The target is 5-formyltetrahydrofolate cyclo-ligase from Eggerthellaceae.

Target sequence: MAARDAIPATDRAARSQALCKRLANQVLRGAAHGSALTVAVYAAMRSEVDLDAFVRALYAANARACFPAMVPDLQQGASKRSVMAFFSVPEGRYATARAAVLRHPLRVFDPATLAQLGLAPVEPSAFDAVAVPLVAFDDANRRLGYGGGNYDRFLPRLRKDCQVIGVAFREQQVPRVPCEPHDLPLDAVMVG

Starting binder sequence: GAEETKELIREIFLDLAEKYPGNYEAMFEEFDKIAEELGLESEENFNIFLKFVVDYILEKEKQ

Folding the sequences together gives this model.
């Protein structure tokens, strides 16, 4: 976190754009002309890798760009708990949704209001690729997340053929990420 | 009551929309500060404010 913050903002922007080109090549390589892909992304906060150029590439390829938002978890019987769910964001809604919803990852949103804004929920089994934000990663592709366990609960629900790619700056690499016995490393980490 | 709270949040929204036209991030940040000061911090009240913001966004798009 601190090492990432030390990168000048213009350097972070340029490195994010370059990473986004590589990510788009990786994710879209089989879909240029006929397949509609469903891809989970995130809206960058603070000094995270900025995926805006990747999101624009998804829209240009007619892929669904989907973003996380916290909503009430009604399936557990605990009405005051929340769960991370993903919502498709139409290209025409991206700028306003980003400001109102997507950059607020810890707020709990009323699903009816999200629907009014045009954001539709997407089941984990629909994803062809997921770009995963992280605090730190190691040589074994273990990731340190932001502490809520949301991706740890989300990732096991994905199809086996879904590409799961961590995105990070090289300054986020550490010698070893502490792990739980059942934590799963990412398939890949794309470093910019 | 609940209607009085909703009307208060509506007035907060109108003030913030005038003060920060088109700057939704600033509106939410300032709403958080005002809500803390007034004892309105809750998921319910945040979503009332959000609904006003979403209605505003959609209304502007009709023009």
């Amino acid at each position: 976190m601190a090492a990432r913050d030390a990168i000048p903002a213009t350097d972070r922007a340029a490195r994010s754009q370059a990473l986004c080109k590589r990510l788009a090549n990786q994710v879209l390589r089989g879909a240029a002309h006929g397949s509609a892909l469903t891809v989970a992304v995130y809206a960058a906060m603070r000094s995270e890798v900025d995926l805006d150029a990747f999101v624009r590439a998804l829209y240009a390829a007619n892929a669904r760009a989907c973003f996380p938002a916290m909503v009430p978890d009604l399936q557990q019987g605990a009405s005051k708990r929340s769960v991370m769910a993903f919502f498709s964001v139409p290209e025409g809604r991206y700028a306003t949704a980003r400001a109102a919803v997507l950059r607020h990852p810890l707020r709990v949103f009323d699903p009816a209001t999200l629907a009014q804004l045009g954001l539709a929920p997407v089941e984990p089994s629909a994803f062809d690729a997921v770009a995963v934000p992280l605090v730190a990663f190691d040589d074994a592709n273990r990731r340190l997340g932001y502490g809520g366990g949301n991706y740890d609960r989300f990732l096991p629900r994905l199809r086996k053929d879904c590409q799961v790619i961590g995105v990070a700056f090289r300054e986020q690499q550490v010698p070893r990420v502490p792990c739980e016995p059942h934590d799963l490393p990412l398939d890949a980490v794309m470093v910019g | 009551g609940a209607e009085e709270t909703k009307e208060l949040i509506r007035e907060i929204f109108l003030d913030l929309a005038e003060k920060y036209p088109g700057n939704y991030e600033a509106m939410f940040e300032e709403f958080d500060k005002i809500a803390e000061e007034l004892g309105l911090e809750s998921e319910e009240n945040f979503n009332i404010f959000l609904k006003f913001v979403v209605d505003y966004i959609l209304e502007k798009e009709k023009q």

Every structure here, and every verdict on whether binding rises, falls or holds, is computed rather than measured.

## Design 1

The starting binder, our current lead, receives histidine in place of Asp32, alanine in place of Lys51 and lysine in place of Leu58. Asp32 forms a salt bridge with target Arg107; the other two touch target Gln116, Lys51 with a hydrogen bond. Quick check: gain, loss or wash?

Result: A large predicted loss. No reliable bound structure emerges. Losing polar links and a hydrophobic contact could both matter, but the effects cannot be separated.

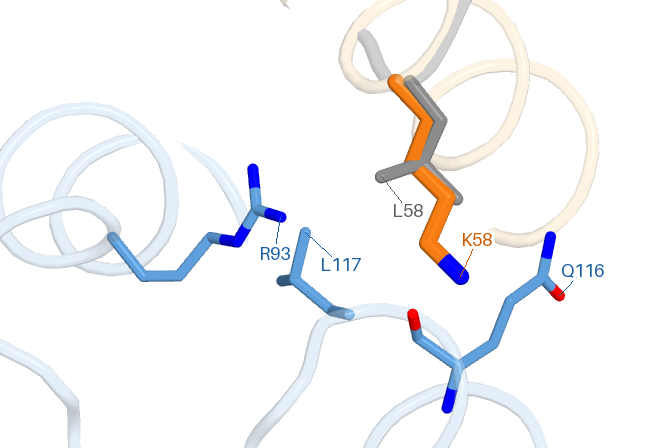
Lysine in place of Leu58, overlaid on the lead's pose near target Arg93, Gln116 and Leu117, with the old side chain gray, the new orange and target residues blue. Only one of the repeated predictions is pictured each time, with dashes for its possible hydrogen bonds; a bond that most other predictions lack is treated as absent in the text.

## Design 2

Binder Lys62 has no steady contact with the target. Would alanine in its place make any difference to binding?

Result: Essentially none is predicted, so the lead stays. Alanine finds no partner either, which probably explains the indifference.

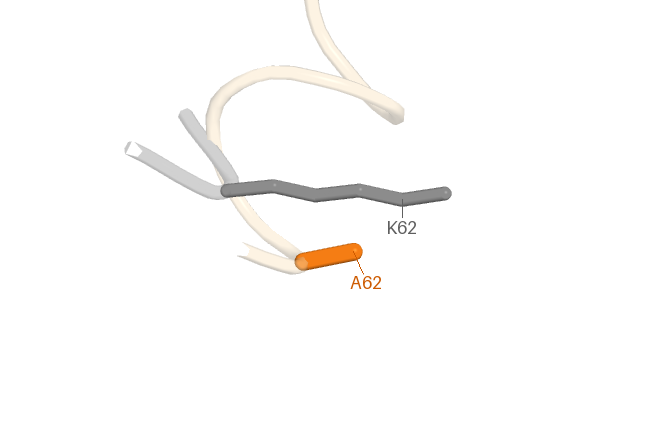
Alanine in place of Lys62, with no target residue close enough to draw.

## Design 3

Binder Leu50 rests against target Phe109 and Thr113, Ile57 against Thr96, and Leu58 against Gln116. True or false: with tyrosine in place of both leucines and glutamine in place of Ile57, binding falls short of the current lead's?

Result: True, and by far, in the prediction. The binder cannot be placed with confidence. Bulky rings may crowd the interface, or polar glutamine may pack poorly.

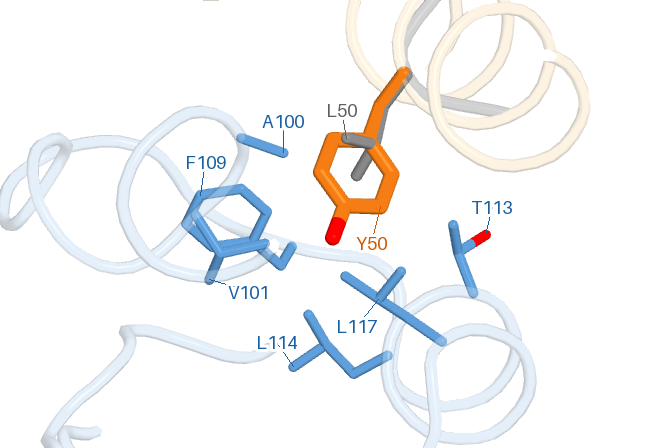
Tyrosine in place of Leu50, overlaid on the lead's pose near target Ala100, Phe109 and Thr113.

## Design 4

Glu25, on the binder's second helix, forms a salt bridge with target Arg103. What is your best estimate: does aspartate in its place strengthen, weaken or preserve binding?

Result: It strengthens binding, by the computed estimate, and this becomes the current lead. Asp25 keeps the bridge and also touches target Ala99. One carbon shorter, it may hold the same charge in place with less flexibility.

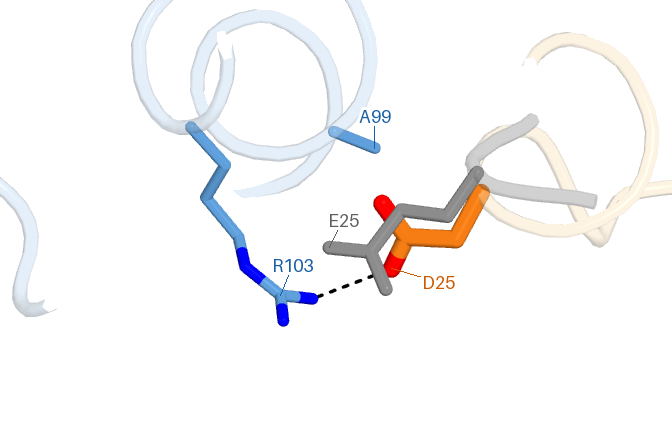
Aspartate in place of Glu25, with target Ala99 and Arg103.

## Design 5

This design has valine in place of Ala17, lysine in place of Glu36 and leucine in place of Ile57. Only Ile57 steadily touches the target, at Thr96 and Leu117. Which way does binding move?

Result: Upward, in the prediction, and all three mutations carry forward. Leu57 retains only the Thr96 contact, but binder Leu58 now reaches target Arg93, and Glu61 hydrogen-bonds to Thr96. Binder Asp25 leaves target Ala99, and Lys51 loses its hydrogen bond to Gln116. The end of the third helix may sit better, though no single mutation can take credit.

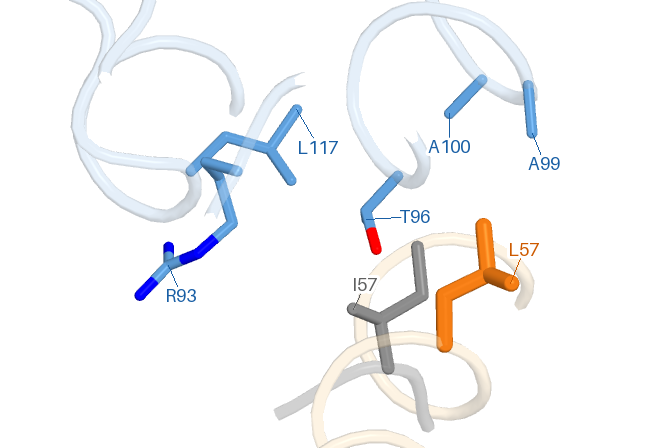
Leucine in place of Ile57, with target Arg93, Thr96 and Leu117.

## Design 6

Binder Phe28 lies against target Ala100 and His104, and Glu43 against Val108. Binder Asn47 hydrogen-bonds to the target backbone at Val108 and Asp110. Take isoleucine in place of Phe28, threonine in place of Glu43 and alanine in place of Asn47: gain, loss or wash?

Result: A heavy predicted loss, with no dependable pose. Alanine's side chain cannot make hydrogen bonds, and losing the aromatic ring may add to the cost.

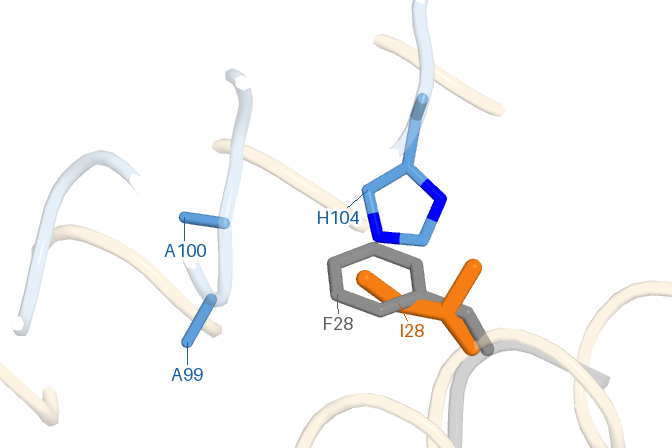
Isoleucine in place of Phe28, with target Ala99, Ala100 and His104.

## Design 7

Binder Glu61 makes a salt bridge with target Arg93 and a hydrogen bond with Thr96. Would serine in its place alter binding?

Result: Yes, predicted binding is far weaker, and the binder's placement becomes uncertain. Serine is uncharged and probably too short to serve both partners.

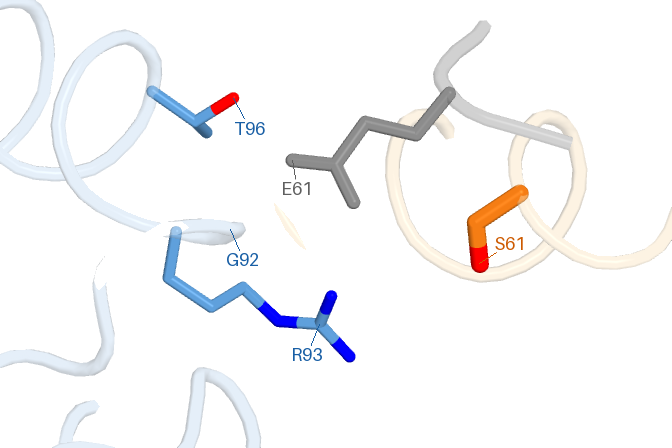
Serine in place of Glu61, with target Gly92, Arg93 and Thr96.

## Design 8

Here the binder has alanine in place of Asp25, leucine in place of Asn47 and isoleucine in place of Val53. Asp25 pairs with target Arg103, Asn47 bonds to the target's loop backbone, and Val53 only grazes target Ala100. True or false: this binds less well than the current lead?

Result: True, far less well by prediction, with no convincing complex. Removing the salt bridge and backbone hydrogen bonds together is a plausible cause.

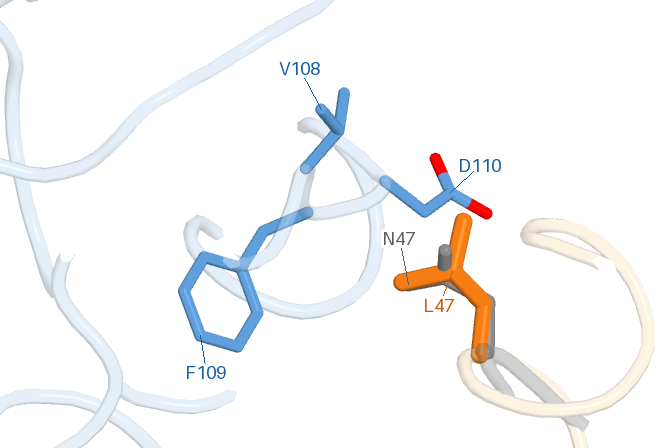
Leucine in place of Asn47, overlaid on the lead's pose near target Val108, Phe109 and Asp110.

## Design 9

Binder Asp32 pairs its negative charge with target Arg107. Does lysine in its place strengthen, weaken or preserve binding, in your estimate?

Result: It greatly weakens predicted binding, leaving no trustworthy pose. Lysine would set one positive charge against another, likely turning attraction into repulsion.

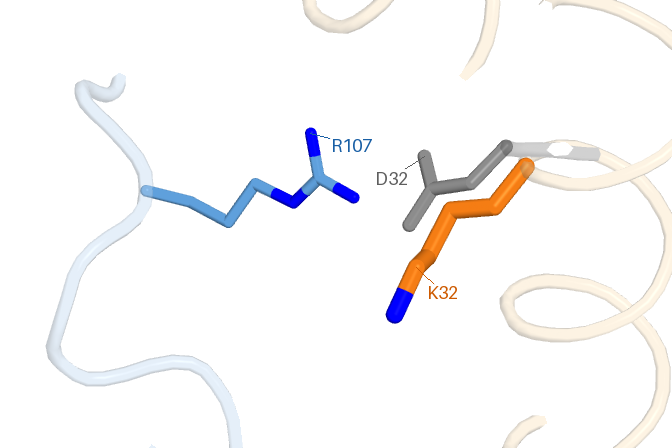
Lysine in place of Asp32, with target Arg107.

## Design 10

Binder Asp55 hydrogen-bonds to target Gln116. In which direction does binding move with lysine in its place?

Result: Downward, as modelled. Lys55 makes no lasting target contact, perhaps because its side chain cannot accept a hydrogen bond. This charge reversal costs less than the one at position 32, possibly because the partner here is neutral.

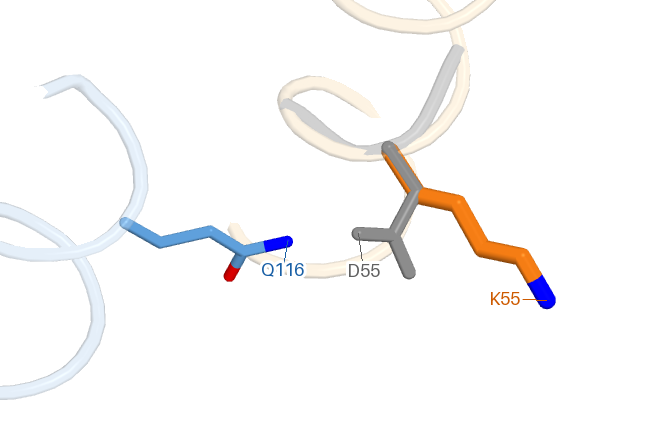
Lysine in place of Asp55, with target Gln116.

## Design 11

Binder Leu58 nestles among target Arg93, Gln116 and Leu117. A quick check on glycine in its place: gain, loss or wash?

Result: A large computed loss, and the bound arrangement is unclear. Glycine has no side chain to pack and tends to loosen helices; either could be responsible.

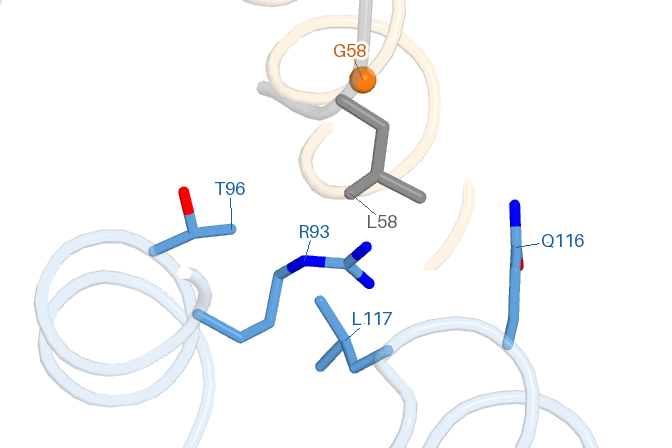
Glycine in place of Leu58, overlaid on the lead's pose near target Arg93, Gln116 and Leu117.

## Design 12

Binder Phe46 leans on Arg107 and Phe109 in the target's loop. Would aspartate in its place change how well the binder holds?

Result: Yes, it is predicted to hold far more weakly. Asp46 gains a salt bridge with Arg107, which binder Phe28 now touches too, but gives up Phe109. The new charge pair apparently cannot repay the lost aromatic packing.

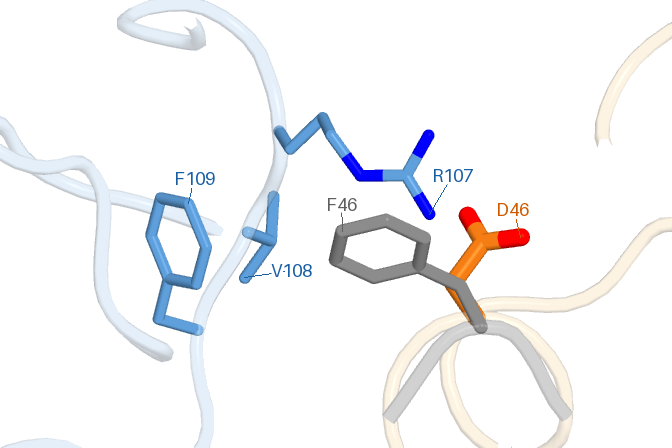
Aspartate in place of Phe46, with target Arg107, Val108 and Phe109.

## Design 13

Binder Leu50 contacts target Ala100, Phe109 and Thr113. True or false: with valine in its place, the design no longer binds as well as the current lead?

Result: False; it is predicted to bind better and takes the lead. Val50 keeps only the Phe109 contact, while binder Asp25 now also packs against target Arg103. The contacts alone do not explain the gain, though a smaller side chain may let the helices settle more comfortably.

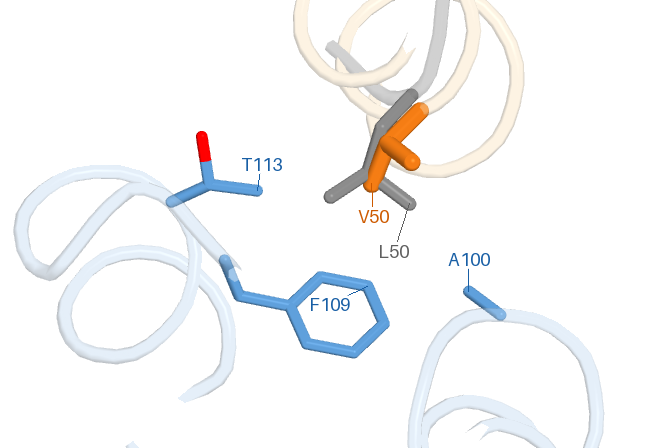
Valine in place of Leu50, with target Ala100, Phe109 and Thr113.

## Design 14

Binder Val54 sits against target Thr113 and Leu117. Would you estimate that leucine in its place strengthens, weakens or preserves binding?

Result: It weakens binding, by this computation. Leu54 keeps Leu117 but trades Thr113 for target Gln116, and binder Asp25 loses its packing against target Arg103. The extra bulk may nudge the binder out of position.

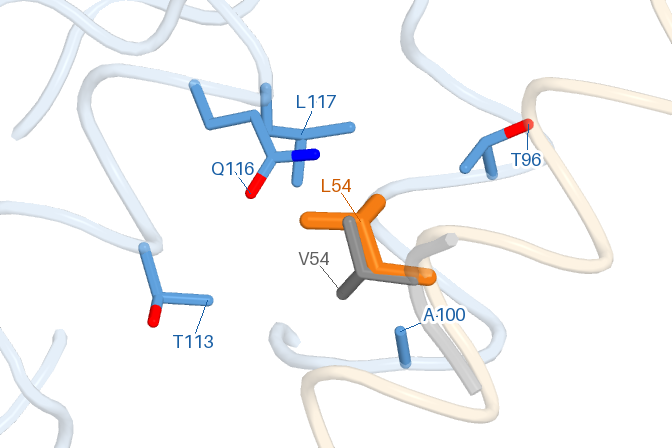
Leucine in place of Val54, with target Thr113, Gln116 and Leu117.

## Design 15

Binder Lys51 now only brushes target Thr113 and Gln116. Where does binding go with glutamine in its place?

Result: Nowhere; predicted binding stays about flat, and the lead keeps lysine. Gln51 hydrogen-bonds to both residues, but those bonds may merely replace ones made with water.

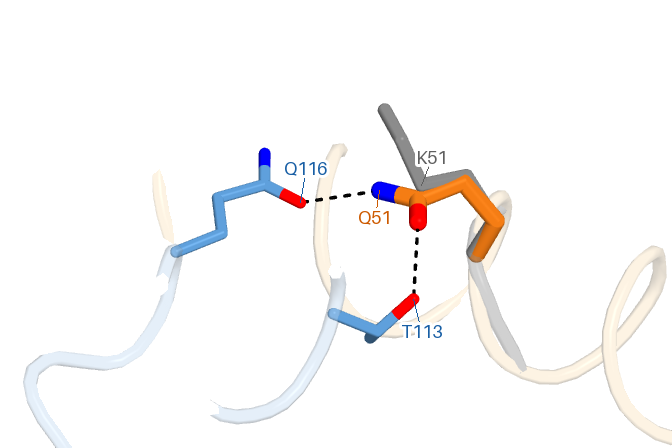
Glutamine in place of Lys51, with target Thr113 and Gln116.

## Design 16

Binder Tyr24 touches target Ala99, Asn47 bonds to the target's loop backbone, and Lys51 skims target Thr113 and Gln116. Consider leucine in place of Tyr24, arginine in place of Asn47 and asparagine in place of Lys51: gain, loss or wash?

Result: A steep predicted loss, without a well-defined complex. Arginine may be too long to reproduce Asn47's bonds, although the other mutations could contribute.

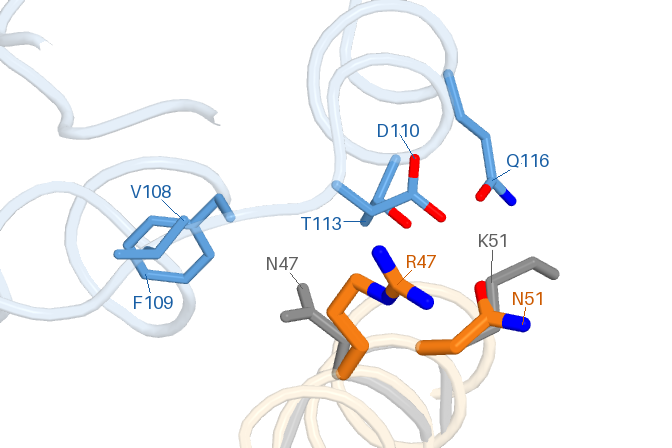
Arginine in place of Asn47 and asparagine in place of Lys51, overlaid on the lead's pose near target Val108, Asp110, Thr113 and Gln116.

## Design 17

Binder Phe28 meets target Ala100 and His104, Lys51 grazes Thr113 and Gln116, and Asp55 bonds to Gln116. Would binding differ with asparagine in place of Phe28, glutamine in place of Lys51 and tyrosine in place of Asp55?

Result: Yes, it is expected to be much weaker. Asn28 touches and hydrogen-bonds to His104 but loses Ala100, Gln51 scarcely reaches the target, and Tyr55 has no steady partner. Binder Val54 also leaves Thr113. Since Gln51 alone changes little, suspicion falls on the other two mutations.

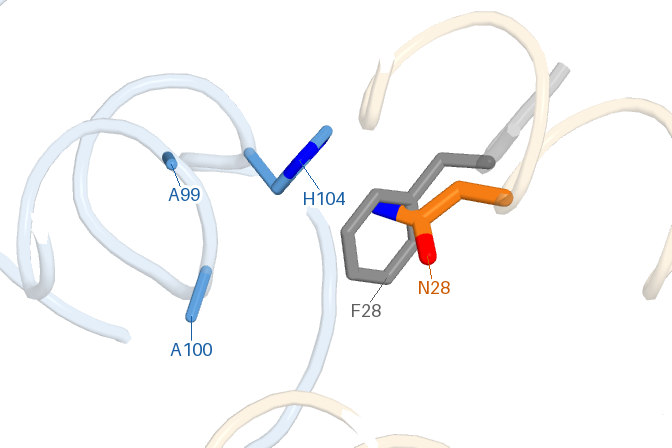
Asparagine in place of Phe28, with target Ala99, Ala100 and His104.

## Design 18

Binder Asn47 hydrogen-bonds to the backbone of target Val108 and Asp110 while resting against Phe109 and Asp110. True or false: leucine in its place leaves binding poorer than the current lead's?

Result: True, far poorer in the prediction, with no reliable pose. Leucine is similar in size but lacks the amide, which suggests that the hydrogen bonds are what matter here.

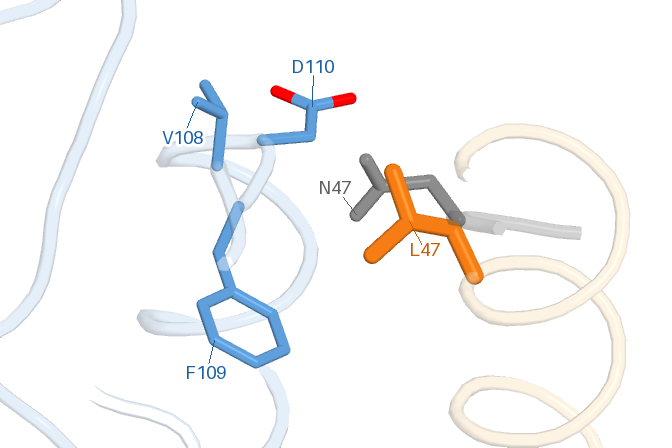
Leucine in place of Asn47, with target Val108, Phe109 and Asp110.

## What the predictions favor

Design 13 is the best overall, with predicted binding far better than the start's. It carries Val17, Asp25, Lys36, Val50 and Leu57.

Final binder sequence: GAEETKELIREIFLDLVEKYPGNYDAMFEEFDKIAKELGLESEENFNIFVKFVVDYLLEKEKQ

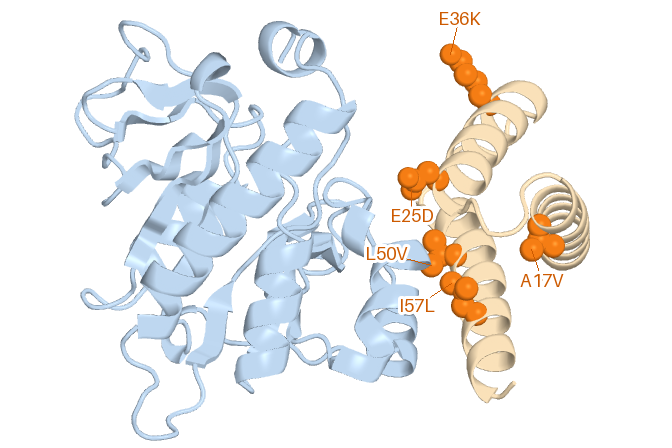
The final complex, with the target pale blue, the binder pale orange and side chains that differ from the start as orange spheres.

The predictions favor acidic side chains facing the target's arginines: binder Asp25 at Arg103, Asp32 at Arg107 and Glu61 at Arg93. They also favor binder Asn47 for bonding to the target's loop backbone and, less strongly, Asp55 opposite target Gln116.

Among these polar anchors, the preferred binder packs with an aromatic ring at position 46 and probably 28, compact valines at 50 and 54, and leucine at 58. Positions 51 and 62 tolerate the single mutations tried.

The predictions argue against lysine at binder positions 32 and 55, serine at 61, glycine at 58, extra bulk at 50 or 54, and a hydrophobic replacement for Asn47. Nor do they reward giving up Phe46's packing for a new salt bridge.